# Shaping a minibinder against a Bacteroides M23 peptidase

The target is an M23 family peptidase from Bacteroides, possibly a single domain of the full protein.

Target sequence: MTQHFRYTTLVLLTTLSTVYASAQSLRKLMEMPPRIIESKWEQTPEGGTELNYYNGDLCSYYLFRENDRSYNLNPGKNTVFRIEKGSNASNSFKTSSRYMFFRGQFPKDFQISTPYALPVKTGEETQWQIAPQESAKTMIFQIQEGDTVYATRRGVACATVLPQQLLIYHPDHTFAAYLMMRQNFIQTGEEVMTGQPIGIAGVLGVSISYFFS

Starting binder, 93 residues: DDDDDFLFFAFESDGDDKIEFTLLKRFKFSDHGESFFIVRVKFKDKEYQFILIFQIDDDDDDDEIKSAISSAIRELISQINEREEELEEEEEE

This is the structural model for those sequences.
Amino acid sequence: MTQHFRYTTLVLLTTLSTVYASAQSLRKLMEMPPRIIESKWEQTPEGGTELNYYNGDLCSYYLFRENDRSYNLNPGKNTVFRIEKGSNASNSFKTSSRYMFFRGQFPKDFQISTPYALPVKTGEETQWQIAPQESAKTMIFQIQEGDTVYATRRGVACATVLPQQLLIYHPDHTFAAYLMMRQNFIQTGEEVMTGQPIGIAGVLGVSISYFFS
Amino acid sequence: DDDDDFLFFAFESDGDDKIEFTLLKRFKFSDHGESFFIVRVKFKDKEYQFILIFQIDDDDDDDEIKSAISSAIRELISQINEREEELEEEEEE
């Protein structure tokens, strides 16, 4: 009896610490990596000028500009403003305007999403709990340390700041972020299939956060 | 908290591809209206557990939601089976 109470208390305290660590790591994971999006003004063949944003990541971003609008920046070249040859249009796309980049697309649409598998081998079970956050839903899976973590849903690996972290961008423009793994097998740009081995569980297993853009 | 609510029941499709759902747990994330559904699925004598994350819209009817979920789960199972078949072929070399 007393030993079960101590184990329950220890698991609860450890879980709360994991939730805090996951929240801190998730904010850093969702940050735009340095120089992943670059912009420049370029001449058009017709003699005009256009402002292009080059997204070097595998997920979409959106550029929010204060007192303007949001611009979706798909992977590759995105033209957000154009001045035609001989136009008297003022260049209102000033660099002094406040702006921010966010992962995903705008406007945010939530639809019925494709289901997620558990991050274990097909047919196996694991203990889990939910720790919701303001911008993401988080599940913590108590997978034995050193055991394999499996992809819960197919997609493409996006750029991250830390190599142990894995951010998968799904075809429906949602994300799954794998945090607290001891090792990540997947490199940026790789495609993963549902049920594919992707990493090694850490001391407390794996934390997976789900995002809708 | 609606942890005791059961939204989805087992249903059958025509033919041999029966899908049975059992709702194990439901969680609501009130800030965004999303709900987590943990379901056990029986399909072709195999059992799976899946996590469904979706927002229930006031305009969506239950039959449309069930149909979309069934279609998504069939696709997911198909992807898992394809992956396992690829691994078996590699081992038989």

The site combines target strand residues, including Pro115, Tyr116, Trp128 and Met139, with loops carrying Lys137, Arg154 and Met193 through Pro197. The binder's fourth strand pairs with the backbone of target Tyr116, and its helix lies across target Pro115 and Thr194.

All structures and binding outcomes here are computed, not measured. Each candidate makes substitutions in the parent, the best binder so far, and is compared with it.

## Q79D/R83Y

On the binder's helix, Gln79 touches target Arg154 and hydrogen-bonds to Thr194, while Arg83 rests on target Gln196. The pair is predicted to boost binding and is carried forward. Asp79 forms a salt bridge with Arg154, and Tyr83 spreads over target Met193, Gly195, Gln196 and Pro197. Charge pairing and broader packing could both contribute.

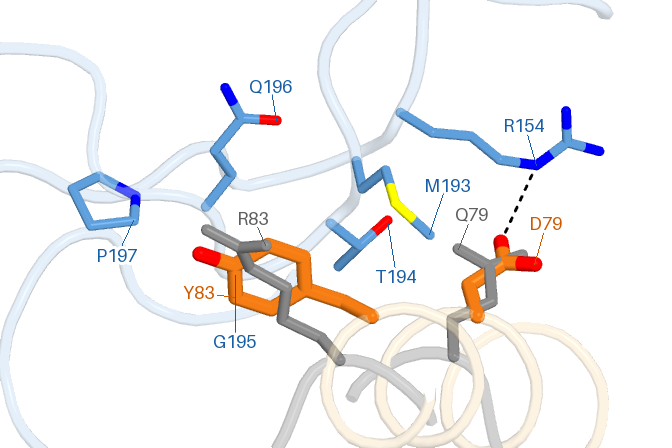
Q79D/R83Y near target Arg154 and Met193 through Pro197, with old side chains gray, new ones orange and target residues blue. In every panel, a dashed line is a polar contact in that particular model; only those that persist from model to model count as bonds in the text.

## A72G

Ala72, also in the helix, sits against target Pro115. Removing its methyl group is expected to enhance affinity, so this candidate becomes the parent. Gly72 only grazes the proline, and binder Glu75 gains a salt bridge with target Arg154. The smaller residue may let the helix settle more comfortably.

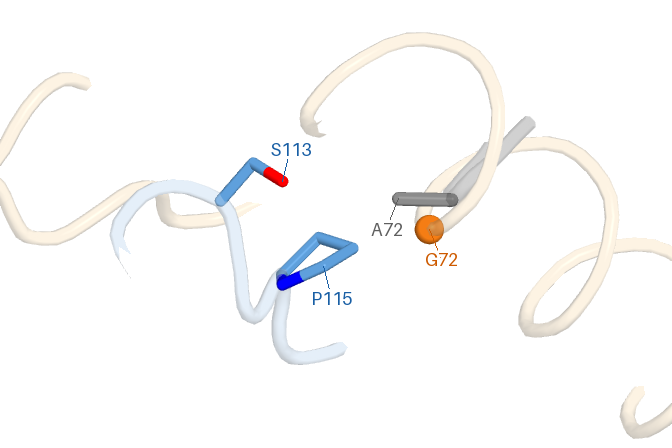
A72G beside target Ser113 and Pro115.

## F29N/L76F

Binder loop residue Phe29 contacts target Lys137, and helical Leu76 lies on target Pro115 and Tyr116. The calculation strongly disfavors this candidate and yields no reliable bound arrangement. A ring at 76 might crowd the helix, or the loop might miss its nonpolar side chain.

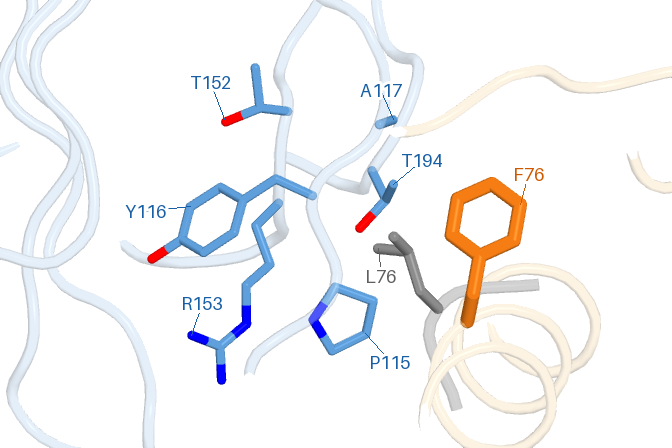
L76F near target Pro115, Tyr116 and Thr194.

## I51E/Y83F

Ile51, in the binder's fourth strand, makes the backbone bond to target Tyr116 and packs against Leu118 and Met139. Tyr83 covers the target's Met193 loop. Predicted binding falls sharply. Glu51 keeps the backbone bond and hydrogen-bonds to target Tyr210, while Phe83 retains the tyrosine's partners. Placing a carboxylate among hydrophobic residues is the likelier cost, though neither substitution is tested alone.

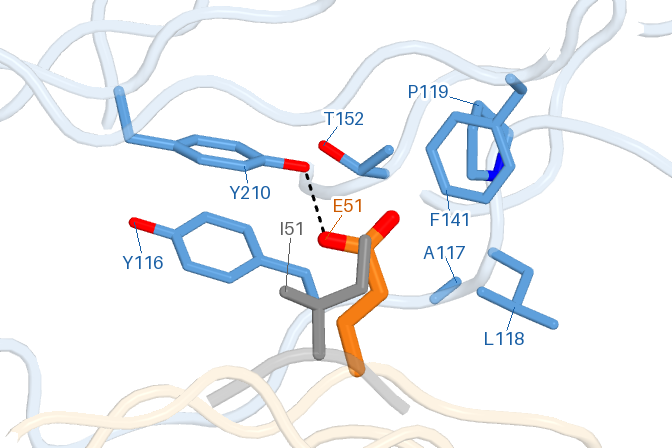
I51E among target Tyr116, Leu118, Phe141 and Tyr210.

## I80H

The binder's helix meets target Thr194 through Ile80. Histidine here is expected to reduce affinity greatly. It merely brushes target Thr194 and Gly195, suggesting that a flat, polar ring cannot reproduce the fit of a branched aliphatic group.

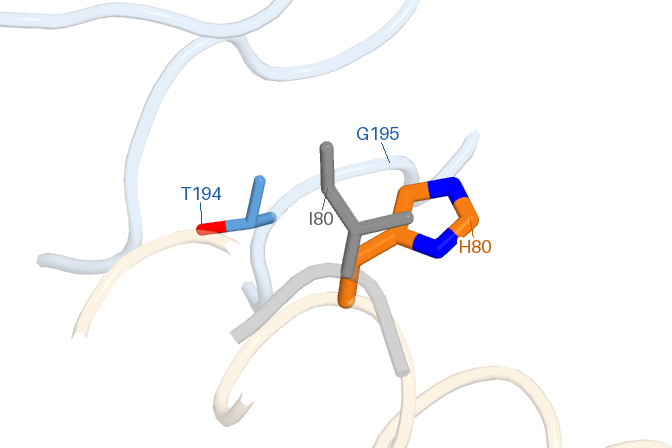
I80H beside target Thr194 and Gly195.

## F36Y/Y83F

Phe36, in the binder's third strand, contacts target Lys137, Thr138 and Met139, while Tyr83 lies on the Met193 loop. This candidate is predicted to bind worse. Tyr36 trades target Thr138 for Ile130, and Phe83 keeps the same neighbors. The contacts do not reveal whether the added or the removed hydroxyl matters.

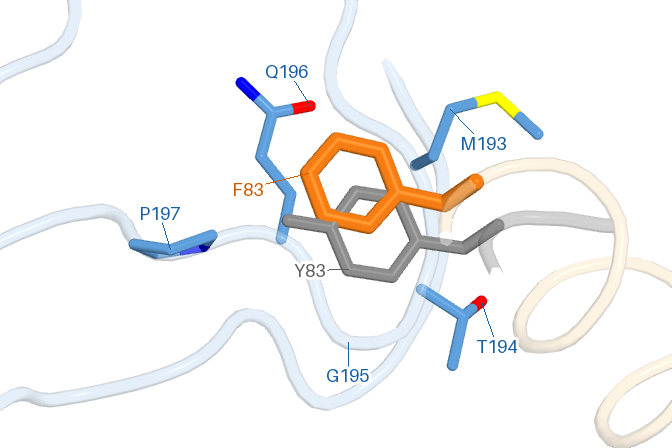
Y83F against target Met193 through Pro197.

## I51F/E86N

Binder Ile51 packs against target Leu118 and Met139, and helical Glu86 touches target Met193. Predicted affinity is essentially unchanged, so the parent stays. Phe51 keeps the backbone bond and extends its packing to target Tyr116, Phe141 and Tyr210, whereas Asn86 has no lasting partner. The hydrophobic patch seems to accept a ring, although a gain and a loss could be canceling.

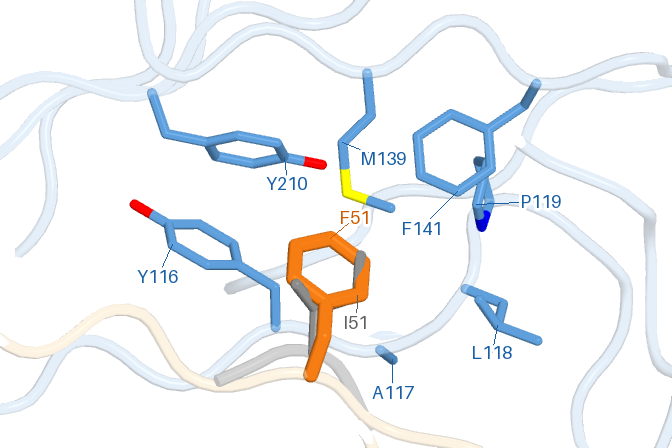
I51F among target Tyr116, Leu118, Met139, Phe141 and Tyr210.

## L76N/Y83F

Binder Leu76 rests on target Pro115 and Tyr116, and Tyr83 on the Met193 loop. Together these substitutions are predicted to diminish binding. Asn76 hydrogen-bonds to target Thr194 and the Pro115 backbone, while Phe83 loses Met193 and Gly195. The new bonds may not repay the lost packing. Every candidate containing Y83F has been disfavored, so that substitution may share the blame.

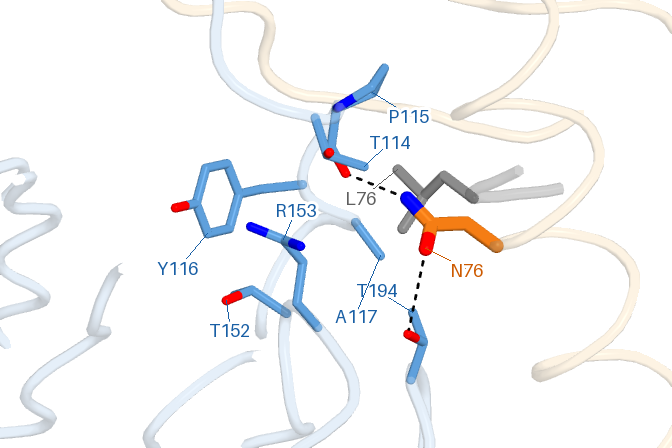
L76N near target Pro115, Tyr116 and Thr194.

## D79P

Binder Asp79 pairs with target Arg154. With proline in its place, the candidate is predicted to bind far worse, and no dependable complex emerges. Proline removes the charge and lacks the backbone amide hydrogen a helix needs, so it probably disturbs both salt bridge and helix.

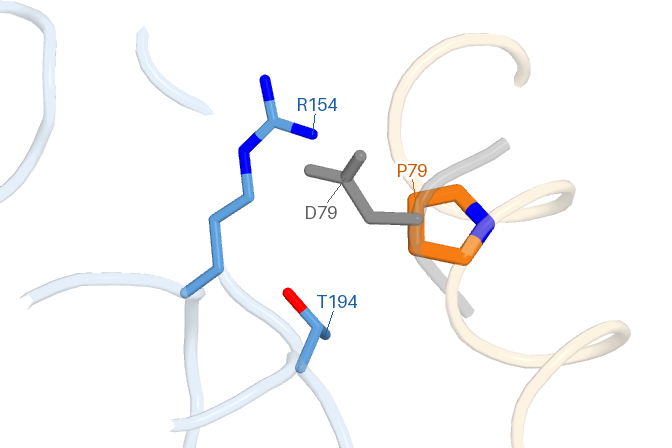
D79P near target Arg154 and Thr194.

## F29M/I65T

Binder Phe29 touches target Lys137, and helical Ile65 touches target Ile112. The calculation finds little difference, and the parent is retained. Met29 moves onto target Ile130, while Thr65 makes no persistent contact. Neither original side chain appears indispensable.

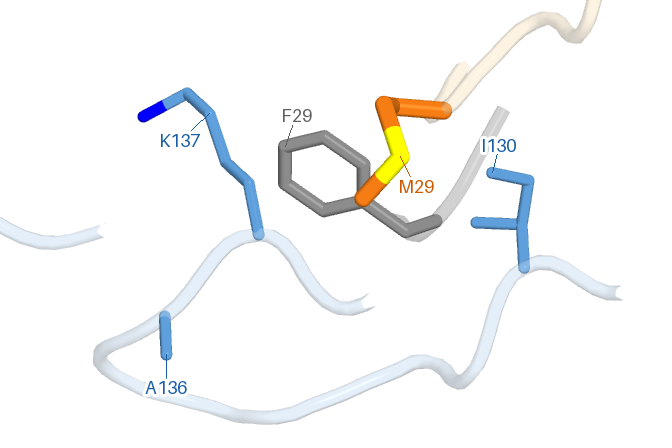
F29M near target Ile130, Ala136 and Lys137.

## I69N/G72F

In the binder's helix, Ile69 has no regular target partner, and Gly72 skims target Pro115. A large loss of affinity is expected, and the complex cannot be modeled with confidence. Since even alanine at 72 is less favorable than glycine, phenylalanine probably crowds the proline. Asn69 could also destabilize the binder itself.

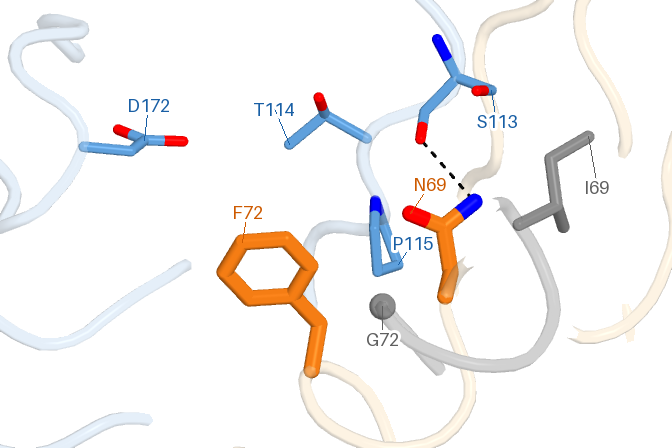
I69N/G72F near target Ser113, Thr114, Pro115 and Asp172.

## L76V

Binder Leu76 spans target Pro115 and Tyr116. Shortening it to valine leaves predicted binding about level, and leucine stays. Val76 holds Pro115 but loses Tyr116, suggesting that a modest aliphatic group is enough here.

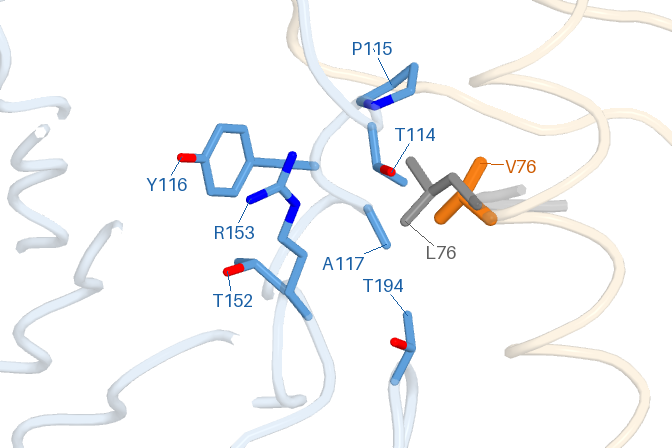
L76V near target Pro115, Tyr116 and Thr194.

## I69K/D79I

Binder Ile69 makes no sustained target contact, whereas Asp79 bridges to target Arg154. The pair is heavily disfavored by the calculation. The binder shifts, Ile79 lands on target Thr194, and Lys69 finds no partner. Losing the salt bridge is a plausible cause, but both candidates that alter Ile69 fare poorly, so it may have a structural role.

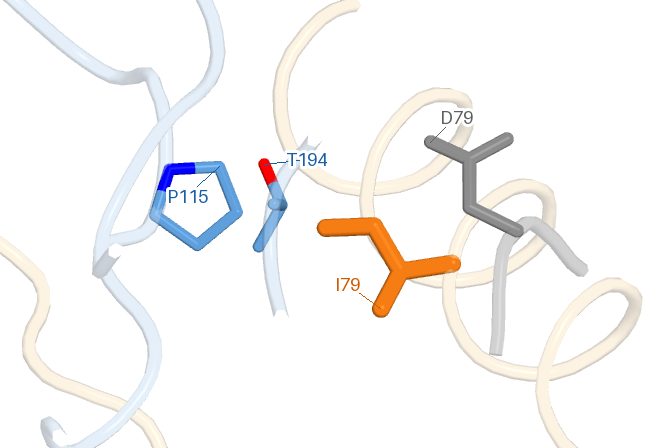
D79I near target Pro115 and Thr194, with the old binder overlaid on the new pose.

## F50E

Phe50, in the binder's fourth strand, lies on target Tyr116 and Ala117. Glutamate is expected to reduce affinity. Glu50 touches target Leu118 and hydrogen-bonds to Thr122, but binder Ile51 loses its backbone bond to Tyr116. The ring may help keep the strands paired.

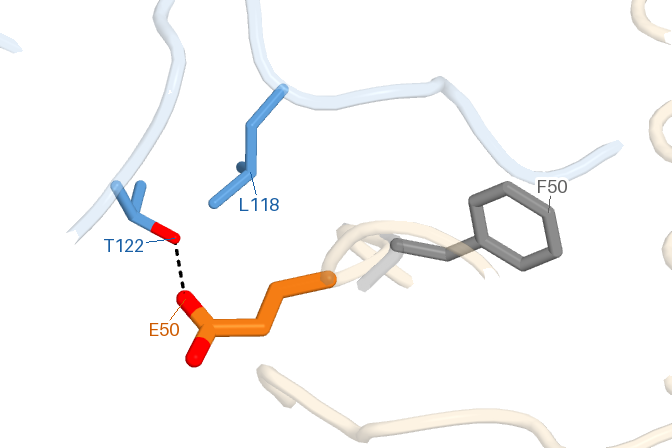
F50E near target Leu118 and Thr122, with the old binder overlaid on the new pose.

## I38Q/A68R

Ile38, in the binder's third strand, packs against target Trp128, while helical Ala68 has no consistent contact in this parent. The candidate is predicted to bind better and becomes the parent. Gln38 stays on Trp128, and Arg68 lightly touches target Gln111, Ile112 and Ser113. Elsewhere, binder Gln49 gains a hydrogen bond to target Glu125. Small adjustments across the interface may explain the gain, which cannot be assigned to either substitution.

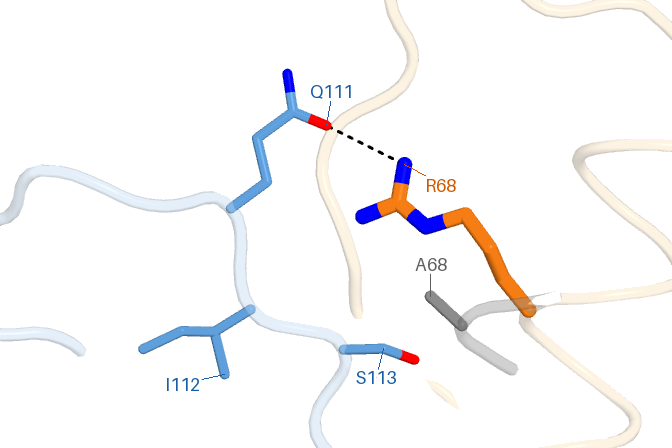
A68R beside target Gln111, Ile112 and Ser113.

## Q55H

Gln55, in the binder's fourth strand, has no stable target partner in the parent. Histidine makes no appreciable difference to predicted affinity and is not kept. It reaches target Phe110 and Gln111 only faintly, probably too little to matter.

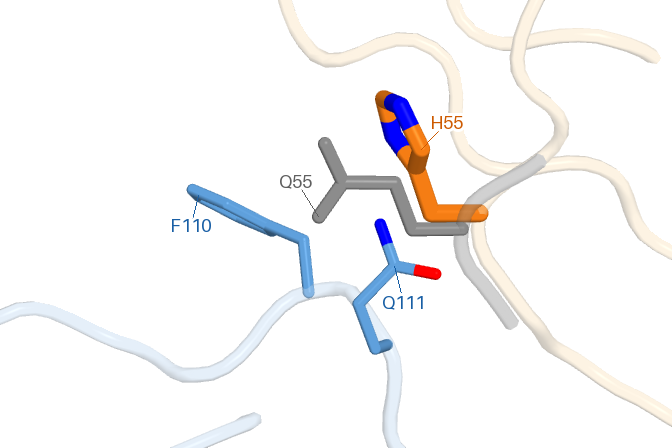
Q55H beside target Phe110 and Gln111.

## What the target wants from a binder

The best design carries I38Q/A68R/A72G/Q79D/R83Y. It has a confidently modeled interface and is predicted to bind far better than the starting binder.

Final sequence: DDDDDFLFFAFESDGDDKIEFTLLKRFKFSDHGESFFQVRVKFKDKEYQFILIFQIDDDDDDDEIKSRISSGIRELISDINEYEEELEEEEEE

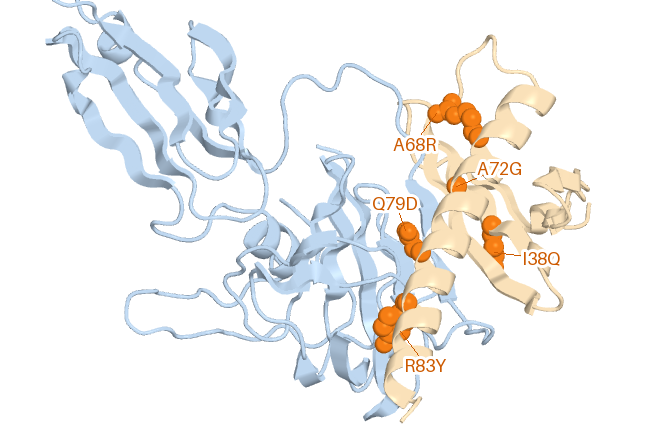
The final complex, with the target pale blue, the binder pale orange and side chains that differ from the start as orange spheres.

The predictions favor a binder strand paired with target Thr114 and Tyr116 through the backbones of Ile53 and Ile51. They favor phenylalanine at binder position 50 and a hydrophobic residue at 51, facing target Leu118, Met139 and Phe141.

Along the helix, they favor glycine at 72 beside target Pro115, leucine or valine at 76, and isoleucine at 80 against target Thr194. Aspartate at 79, paired with target Arg154, and tyrosine at 83, covering the Met193 loop, are favored together, as are Gln38 and Arg68.

The calculations argue against glutamate at 50, proline at 79 and histidine at 80. Evidence from paired substitutions also cautions against charge at 51, bulk at 72 or 76, and replacing Ile69 or Tyr83. New hydrogen bonds that come at the expense of nonpolar packing bring no predicted benefit in these candidates.